# Antibody Fv variants against a Streptomyces OmpA-like protein

The target was an OmpA-like peptidoglycan-associated protein from Streptomyces, or possibly one domain of it.

Target sequence: MTHELQAEVLFSRDSARLGGSARSRIASIAREIEQRAATRVRVAGFTDDLGSSTHGDVLSKQRADAVRDVLASELRPTAITVESRGFGERHPVASNATEAGRMKNRRVEISFT

Starting Fv: VH: QVQLVQSGAEVKKPGASVKVSCKGSGYTFIYSIMHWVRQAPGQRLEWIGEIRPKTEKTKYNQKFKGRVTLTVDISASTAYMELSSLRSEDTAVYYCARDNGDGELDIWGQGTLVTVSS VL: DVVMTQSPLSLPVTPGEPASISCRSSQSLLFSPNINALNWYLQKPGQSPQLLIYGASYRASGVPDRFSGSGSGTDFTLKISRVEAEDVGVYYCMQSLERPYTFGQGTKVEIK

A model of the two together, with the target as the first chain:
Amino acid sequence: MTHELQAEVLFSRDSARLGGSARSRIASIAREIEQRAATRVRVAGFTDDLGSSTHGDVLSKQRADAVRDVLASELRPTAITVESRGFGERHPVASNATEAGRMKNRRVEISFT
Amino acid sequence: QVQLVQSGAEVKKPGASVKVSCKGSGYTFIYSIMHWVRQAPGQRLEWIGEIRPKTEKTKYNQKFKGRVTLTVDISASTAYMELSSLRSEDTAVYYCARDNGDGELDIWGQGTLVTVSS
Amino acid sequence: DVVMTQSPLSLPVTPGEPASISCRSSQSLLFSPNINALNWYLQKPGQSPQLLIYGASYRASGVPDRFSGSGSGTDFTLKISRVEAEDVGVYYCMQSLERPYTFGQGTKVEIK
């Protein structure tokens, strides 16, 4: 199971700080993870191709970590592993040539099994 | 230019310890994970562990449990690997390698030969 | 630990001919549905390893187009479309999904 969450919904511009509505959405995903009896959760952060690759690598990791921390605090079973990684601008899901595509690329993905 | 420069070769006796240094330059040291990997003569590469410079959190290959310690000096942009209770099978080239945050070891040091012999 | 198995372990080649190296993992290397934690390295004689391919199929900076990676999950392939003399060395696959990170045995590519 995979959830894609757009960065603009989760964070302020150029930030890894989560708002309250973002925390509520992540908490809802944590309840789904528990309901499905998942044992492994993976969080991946991504950017578009604007700005430096180095900045994208840092920001994507920070964003993935922020989501991971909320998931870890909301999950009750201690046997669930939660891991986060930042991929910067790598692995685009849409064209970076348009703002609509860049918007889709600026995301956090939550996968669990 | 991103570069990792390691300390020089060492010859040690069994039971001793060795501490290898790895100085990073050309990038922001605290934002990249530093890994250590070794290669014994004629053997495959073997992951030793990693350290996150910003938090100093470490993860170790359990094969080295209790014998390896990874540290950093952030002000010197330098990572260290200390291996204790050396045995002859620890004879290997020891590498540091930078991780860009997704498990890719994209830049490697030149290697440090550690020879353990009586 | 995740076991990485390469074949062949030795690959003598004639310059200009293609080469292909297989890597299999004892478990899926998918971090997420489209992201494989599988990397390829070349260790030239007397040198440290250098990254060739990351994410199973993406060439690292400065790597010539004759190198390509493919595969997903447990089965991966590195191809060299036309081997050059400078391509000699030992090729390793590495998984970075689970600690400890583990490498294949290596494939020694040499000119025959």

The site spanned a sheet carrying R40, R42, E83, R85 and E109, a helix bearing D57, V58 and K61, and a loop containing F87, R90 and H91. Binder residues are marked HC (heavy chain) or LC (light chain), and unmarked residues belong to the target. Numbering is sequential along each chain. All structures and binding effects were computed, and experiments would be needed to confirm them.

Each design was compared with its parent, the best design up to that point.

## 1. LC P33S and LC I35F

This pair was predicted to diminish binding sharply. LC P33 had only grazed T2 and S111, whereas serine hydrogen-bonded to E109. LC I35 had rested against F46, F87 and H91, but phenylalanine lost F46, and the LC L97 backbone lost its hydrogen bond to R85. The ring may have been too bulky, although the two effects could not be separated.

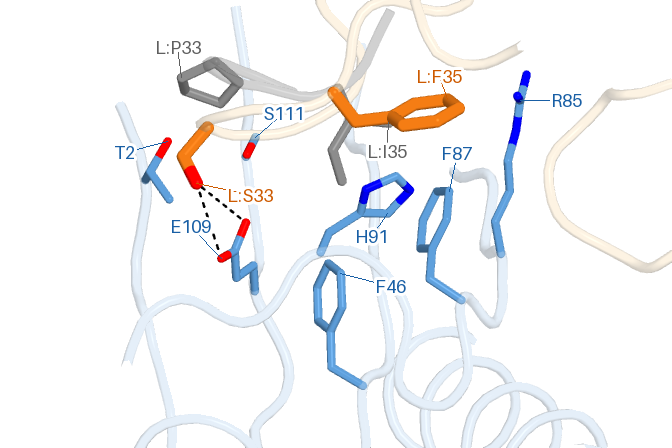
LC P33S and LC I35F near F46, F87, H91 and E109, with old side chains gray, new ones orange and target residues blue. Only one of the repeated predictions is pictured each time, with dashes for its possible hydrogen bonds; the description keeps to bonds found in a majority of the models.

## 2. HC G101K and LC F31K

The design was far inferior by the score. HC G101 had made little contact, while LC F31 had lain across R42, V43, A44, E83, R85 and F87. No reliable pose emerged. Trading that ring for a positive charge between two arginines was a plausible cause, but either lysine could have contributed.

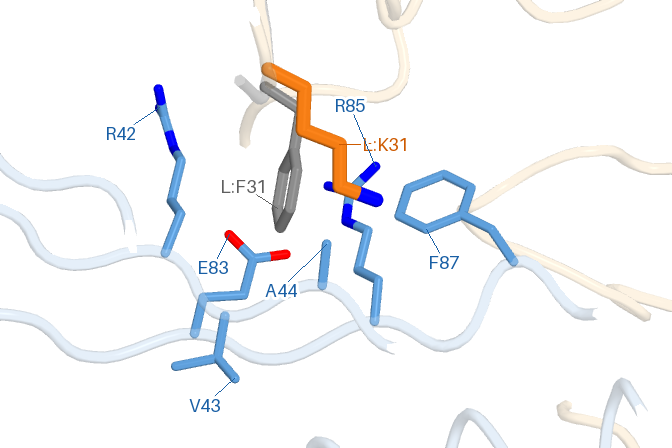
LC F31K laid onto the parent's pose, beside R42, A44, E83, R85 and F87.

## 3. HC G101A and LC L97G

The predicted effect was strongly negative. LC L97 had leaned on R42 and hydrogen-bonded to R85 through its backbone, and HC G101 had skimmed R85 and G86. The variant could not be placed with confidence. Glycine may have loosened the LC loop, or alanine may have crowded the HC loop.

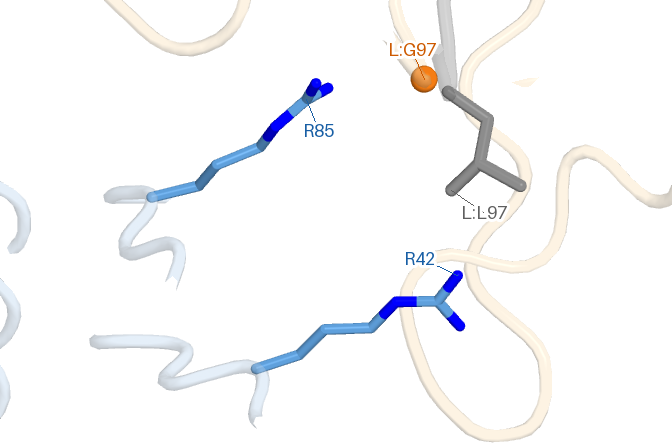
LC L97G with R42 and R85.

## 4. LC I35V

This design was expected to be a stronger binder and became the parent. Valine, one carbon smaller, kept isoleucine's contacts with F46, F87 and H91, while HC E104 lost its salt bridge to R90. A compact aliphatic group seemed sufficient for this aromatic patch, but the contacts did not explain the gain.

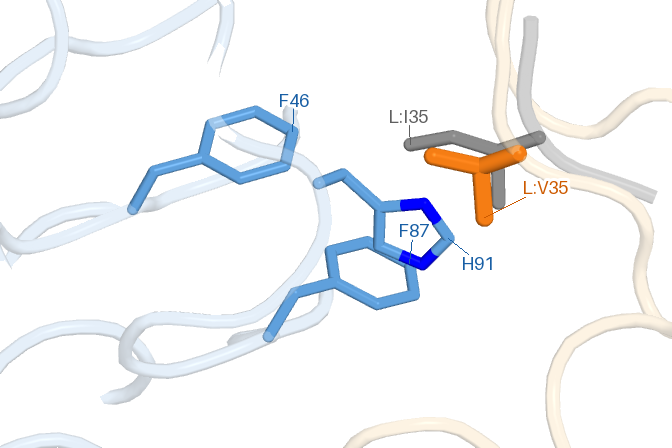
LC I35V with F46, F87 and H91.

## 5. LC L97K

The change was predicted to destabilize the complex greatly. Like leucine, lysine lay against R42, but it brought a positive charge close to the arginine. LC L30 also lost its backbone hydrogen bond to R42. Repulsion probably outweighed the restored salt bridge between HC E104 and R90.

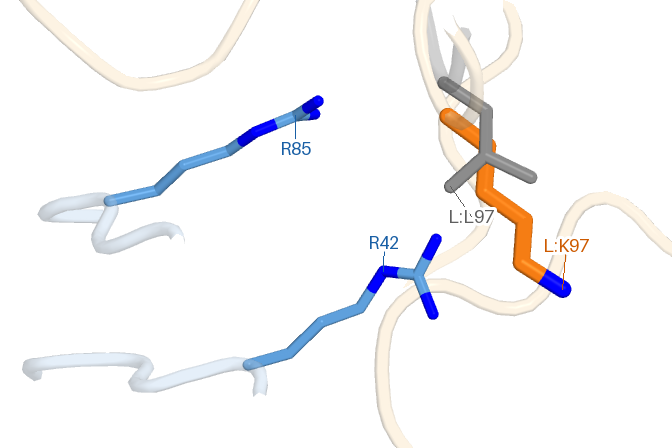
LC L97K beside R42 and R85.

## 6. HC G103I

The predicted effect was negative. This CDR-H3 glycine had brushed R85, and isoleucine found no lasting contact. Neighbouring HC D102 left F87 and approached the like-charged D57, although HC E104 gained a salt bridge to R85. The branched side chain may have reshaped the loop unfavorably.

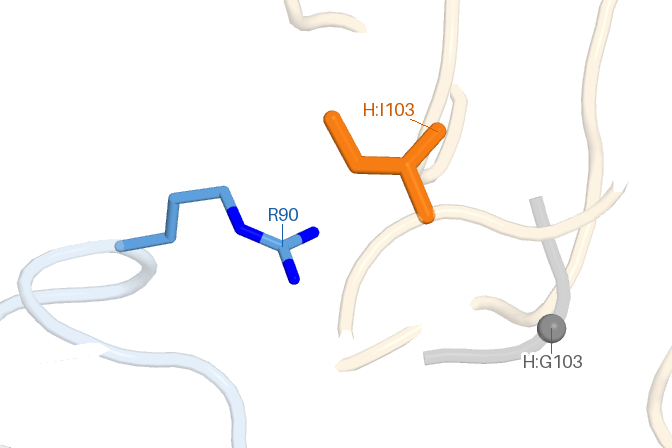
HC G103I with R90, the parent laid onto the new pose.

## 7. HC G101Y and LC L97D

Together these changes were predicted to boost binding, and both were carried forward. In the parent, HC G101 had shared a backbone hydrogen bond with G86. Tyrosine instead hydrogen-bonded to D57 and packed against D57, F87 and R90.

LC D97 replaced leucine's packing on R42 with salt bridges to R40 and R42, and its backbone bonded to R42 and R85. An acid plausibly suited these arginines for the same reason lysine had not, though neither change was tested alone. Meanwhile, HC E104 replaced HC D102 as the salt-bridge partner of R90.

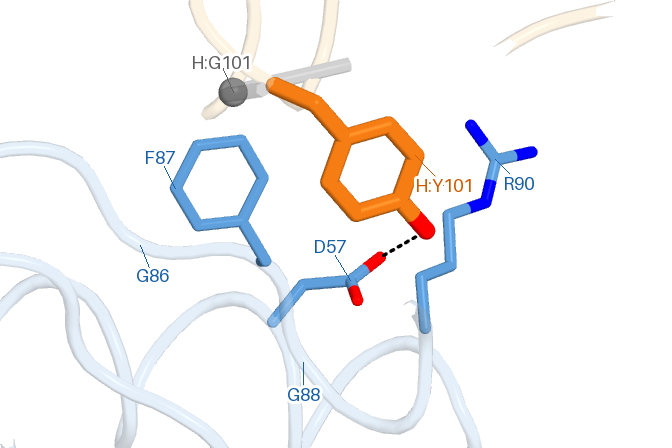
HC G101Y near D57, G86, F87 and R90, the parent laid onto the new pose.

## 8. HC Y101W and LC S96K

The variant was expected to be a weaker binder. Tryptophan lay along the helix at D57, V58 and K61, giving up tyrosine's hydrogen bond to D57 and its contacts with F87 and R90. LC K96 kept serine's backbone bond to R85 but placed a like charge beside it. Either change could have been responsible.

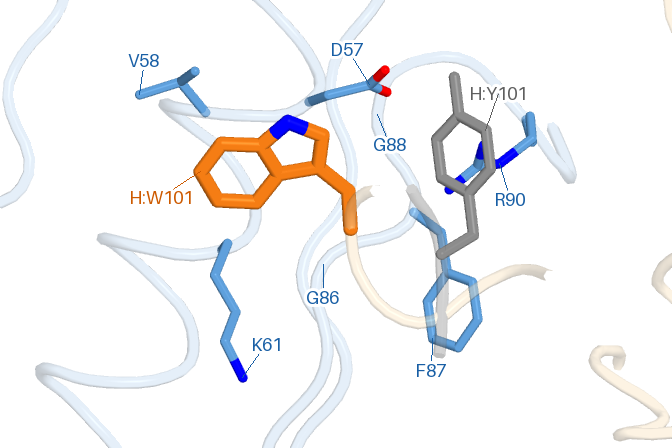
HC Y101W with D57, V58, K61, F87 and R90.

## 9. LC F31Q

This single change was predicted to diminish binding severely. Phenylalanine had covered R42, A44, E83, R85 and F87, whereas glutamine held no persistent contact. The pose shifted, and HC Y101 lost its hold on D57. The ring therefore appeared to anchor the wider interface.

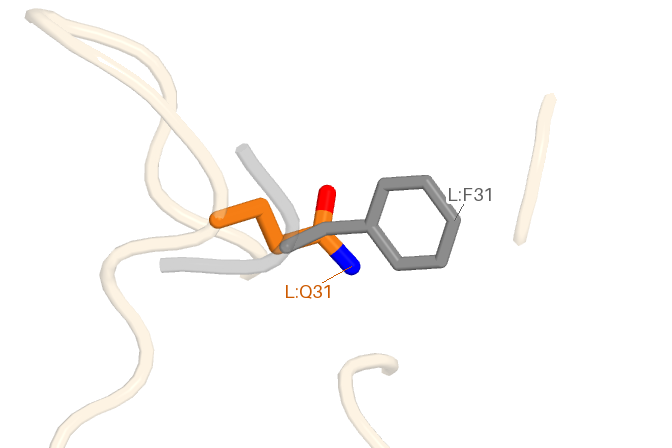
LC F31Q, the parent laid onto the new pose, with no target residue close enough to draw.

## 10. LC F31Y and LC N34G

By the score, this design was far inferior. Tyrosine preserved the ring's packing and added a hydrogen bond to the V43 backbone. LC N34 had touched V93 and hydrogen-bonded to E109, while glycine merely grazed H91. Those losses offered one explanation, but a cost from the added hydroxyl could not be excluded.

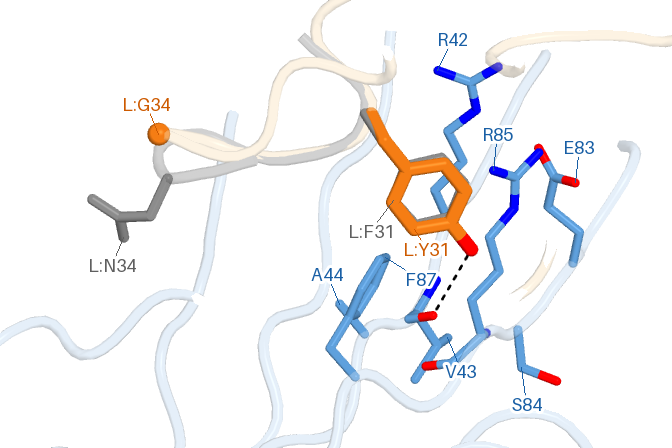
LC F31Y and LC N34G with R42, V43, E83, R85 and F87.

## 11. HC N100R and HC D102G

These changes were predicted to stabilize the complex, and the design became the parent. HC N100 had scarcely reached D57 and G86. Arginine packed against D57 and formed a salt bridge with it, while its backbone bonded to R90 despite their like charges.

HC D102 had sat near the acidic E83. Glycine removed that pairing, kept the backbone bond to R85 and added one to G86. HC Y101 also bonded to the G86 backbone and reached K61, while leaving F87 and R90 and losing its hydrogen bond to D57. Better charge matching and a closer backbone fit may both have helped.

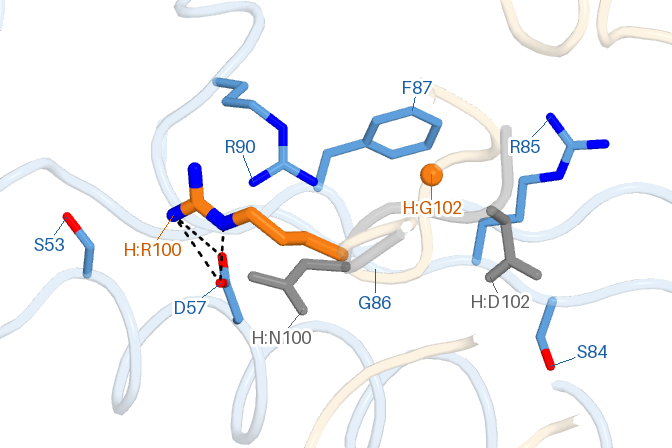
HC N100R and HC D102G with D57, R85, G86 and R90.

## 12. HC R100N and LC F31Y

The pair had a negative predicted effect. Asparagine retained the backbone bond to R90 but lost the D57 salt bridge, and HC G102 lost its bond to G86. LC Y31 kept the ring contacts and hydrogen-bonded to E83 and, through its backbone, S111. The result was consistent with a useful arginine, though tyrosine's own effect again remained unresolved.

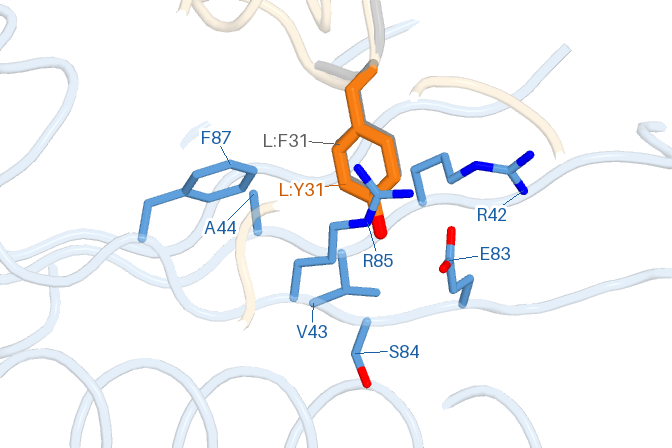
LC F31Y among R42, A44, E83, R85 and F87.

## 13. LC F31K

A much weaker binder was expected from this change. Lysine replaced the ring that had spanned R42, A44, E83, R85 and F87, and no dependable pose was found. As with glutamine, losing the flat hydrophobic surface probably mattered, perhaps compounded here by repulsion from the arginines.

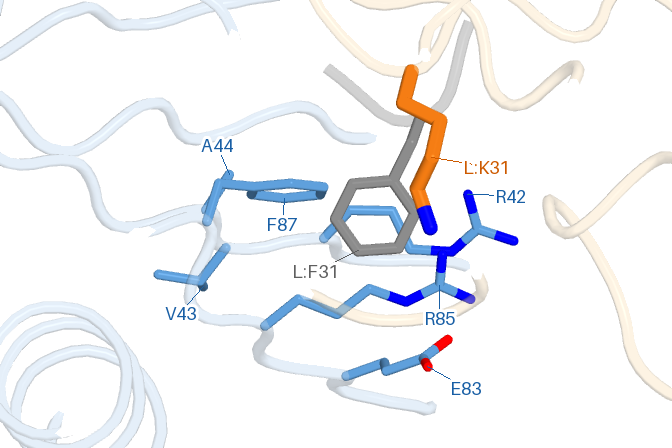
LC F31K laid onto the parent's pose, near R42, E83, R85 and F87.

## 14. HC Y31F and HC R100Y

The combination was predicted to destabilize the complex substantially. HC F31, in CDR-H1, rested on V58 as tyrosine had. HC Y100 kept the packing on D57 and the backbone bond to R90 but could not form the salt bridge. HC G102 again lost its bond to G86, and LC S32 no longer packed against E109. The missing charge seemed the likelier cause, although it was not isolated.

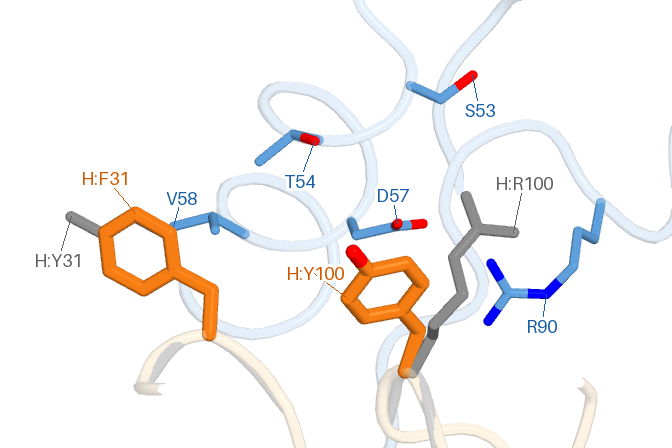
HC Y31F and HC R100Y with T54, D57, V58 and R90.

## 15. LC A37V

The predicted effect was roughly neutral, and the parent was retained. This CDR-L1 alanine had lightly touched R85, while valine packed against F87. The new contact may have added little because LC F31 and LC V35 already engaged that ring.

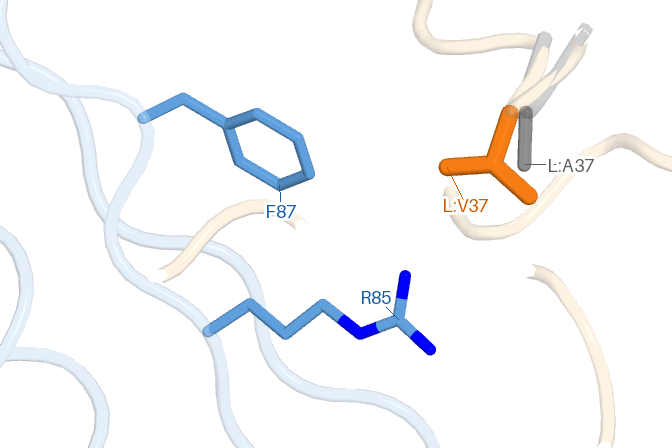
LC A37V with R85 and F87.

## The best design and what the target favored

Design 11 was best overall and far superior to the start by the score, with a confidently predicted interface. It carried HC N100R, HC G101Y, HC D102G, LC I35V and LC L97D.

Final Fv: VH: QVQLVQSGAEVKKPGASVKVSCKGSGYTFIYSIMHWVRQAPGQRLEWIGEIRPKTEKTKYNQKFKGRVTLTVDISASTAYMELSSLRSEDTAVYYCARDRYGGELDIWGQGTLVTVSS VL: DVVMTQSPLSLPVTPGEPASISCRSSQSLLFSPNVNALNWYLQKPGQSPQLLIYGASYRASGVPDRFSGSGSGTDFTLKISRVEAEDVGVYYCMQSDERPYTFGQGTKVEIK

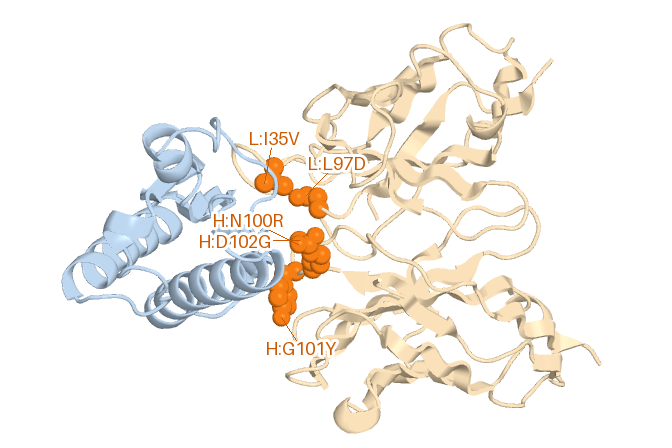
The final complex, with the target pale blue, the binder pale orange and side chains that differ from the start as orange spheres.

On the light chain, the predictions favored phenylalanine at LC 31 across the sheet and a compact valine at LC 35 against F46, F87 and H91, both supported by single changes. Paired changes suggested an acid at LC 97 facing R40 and R42, and a polar side chain at LC 34 reaching E109.

In CDR-H3, the favored arrangement combined arginine at HC 100 opposite D57, tyrosine at HC 101 against the helix, and glycine at HC 102 with backbone bonds to R85 and G86. Each arrived with another change, so their individual shares remained uncertain.

The predictions argued against replacing the LC 31 ring with a flexible polar or charged side chain, adding bulk at HC 103, or placing lysine near R42 and R85. Extra hydrogen bonds did not guarantee better predicted binding, particularly when existing packing or charge pairs were lost.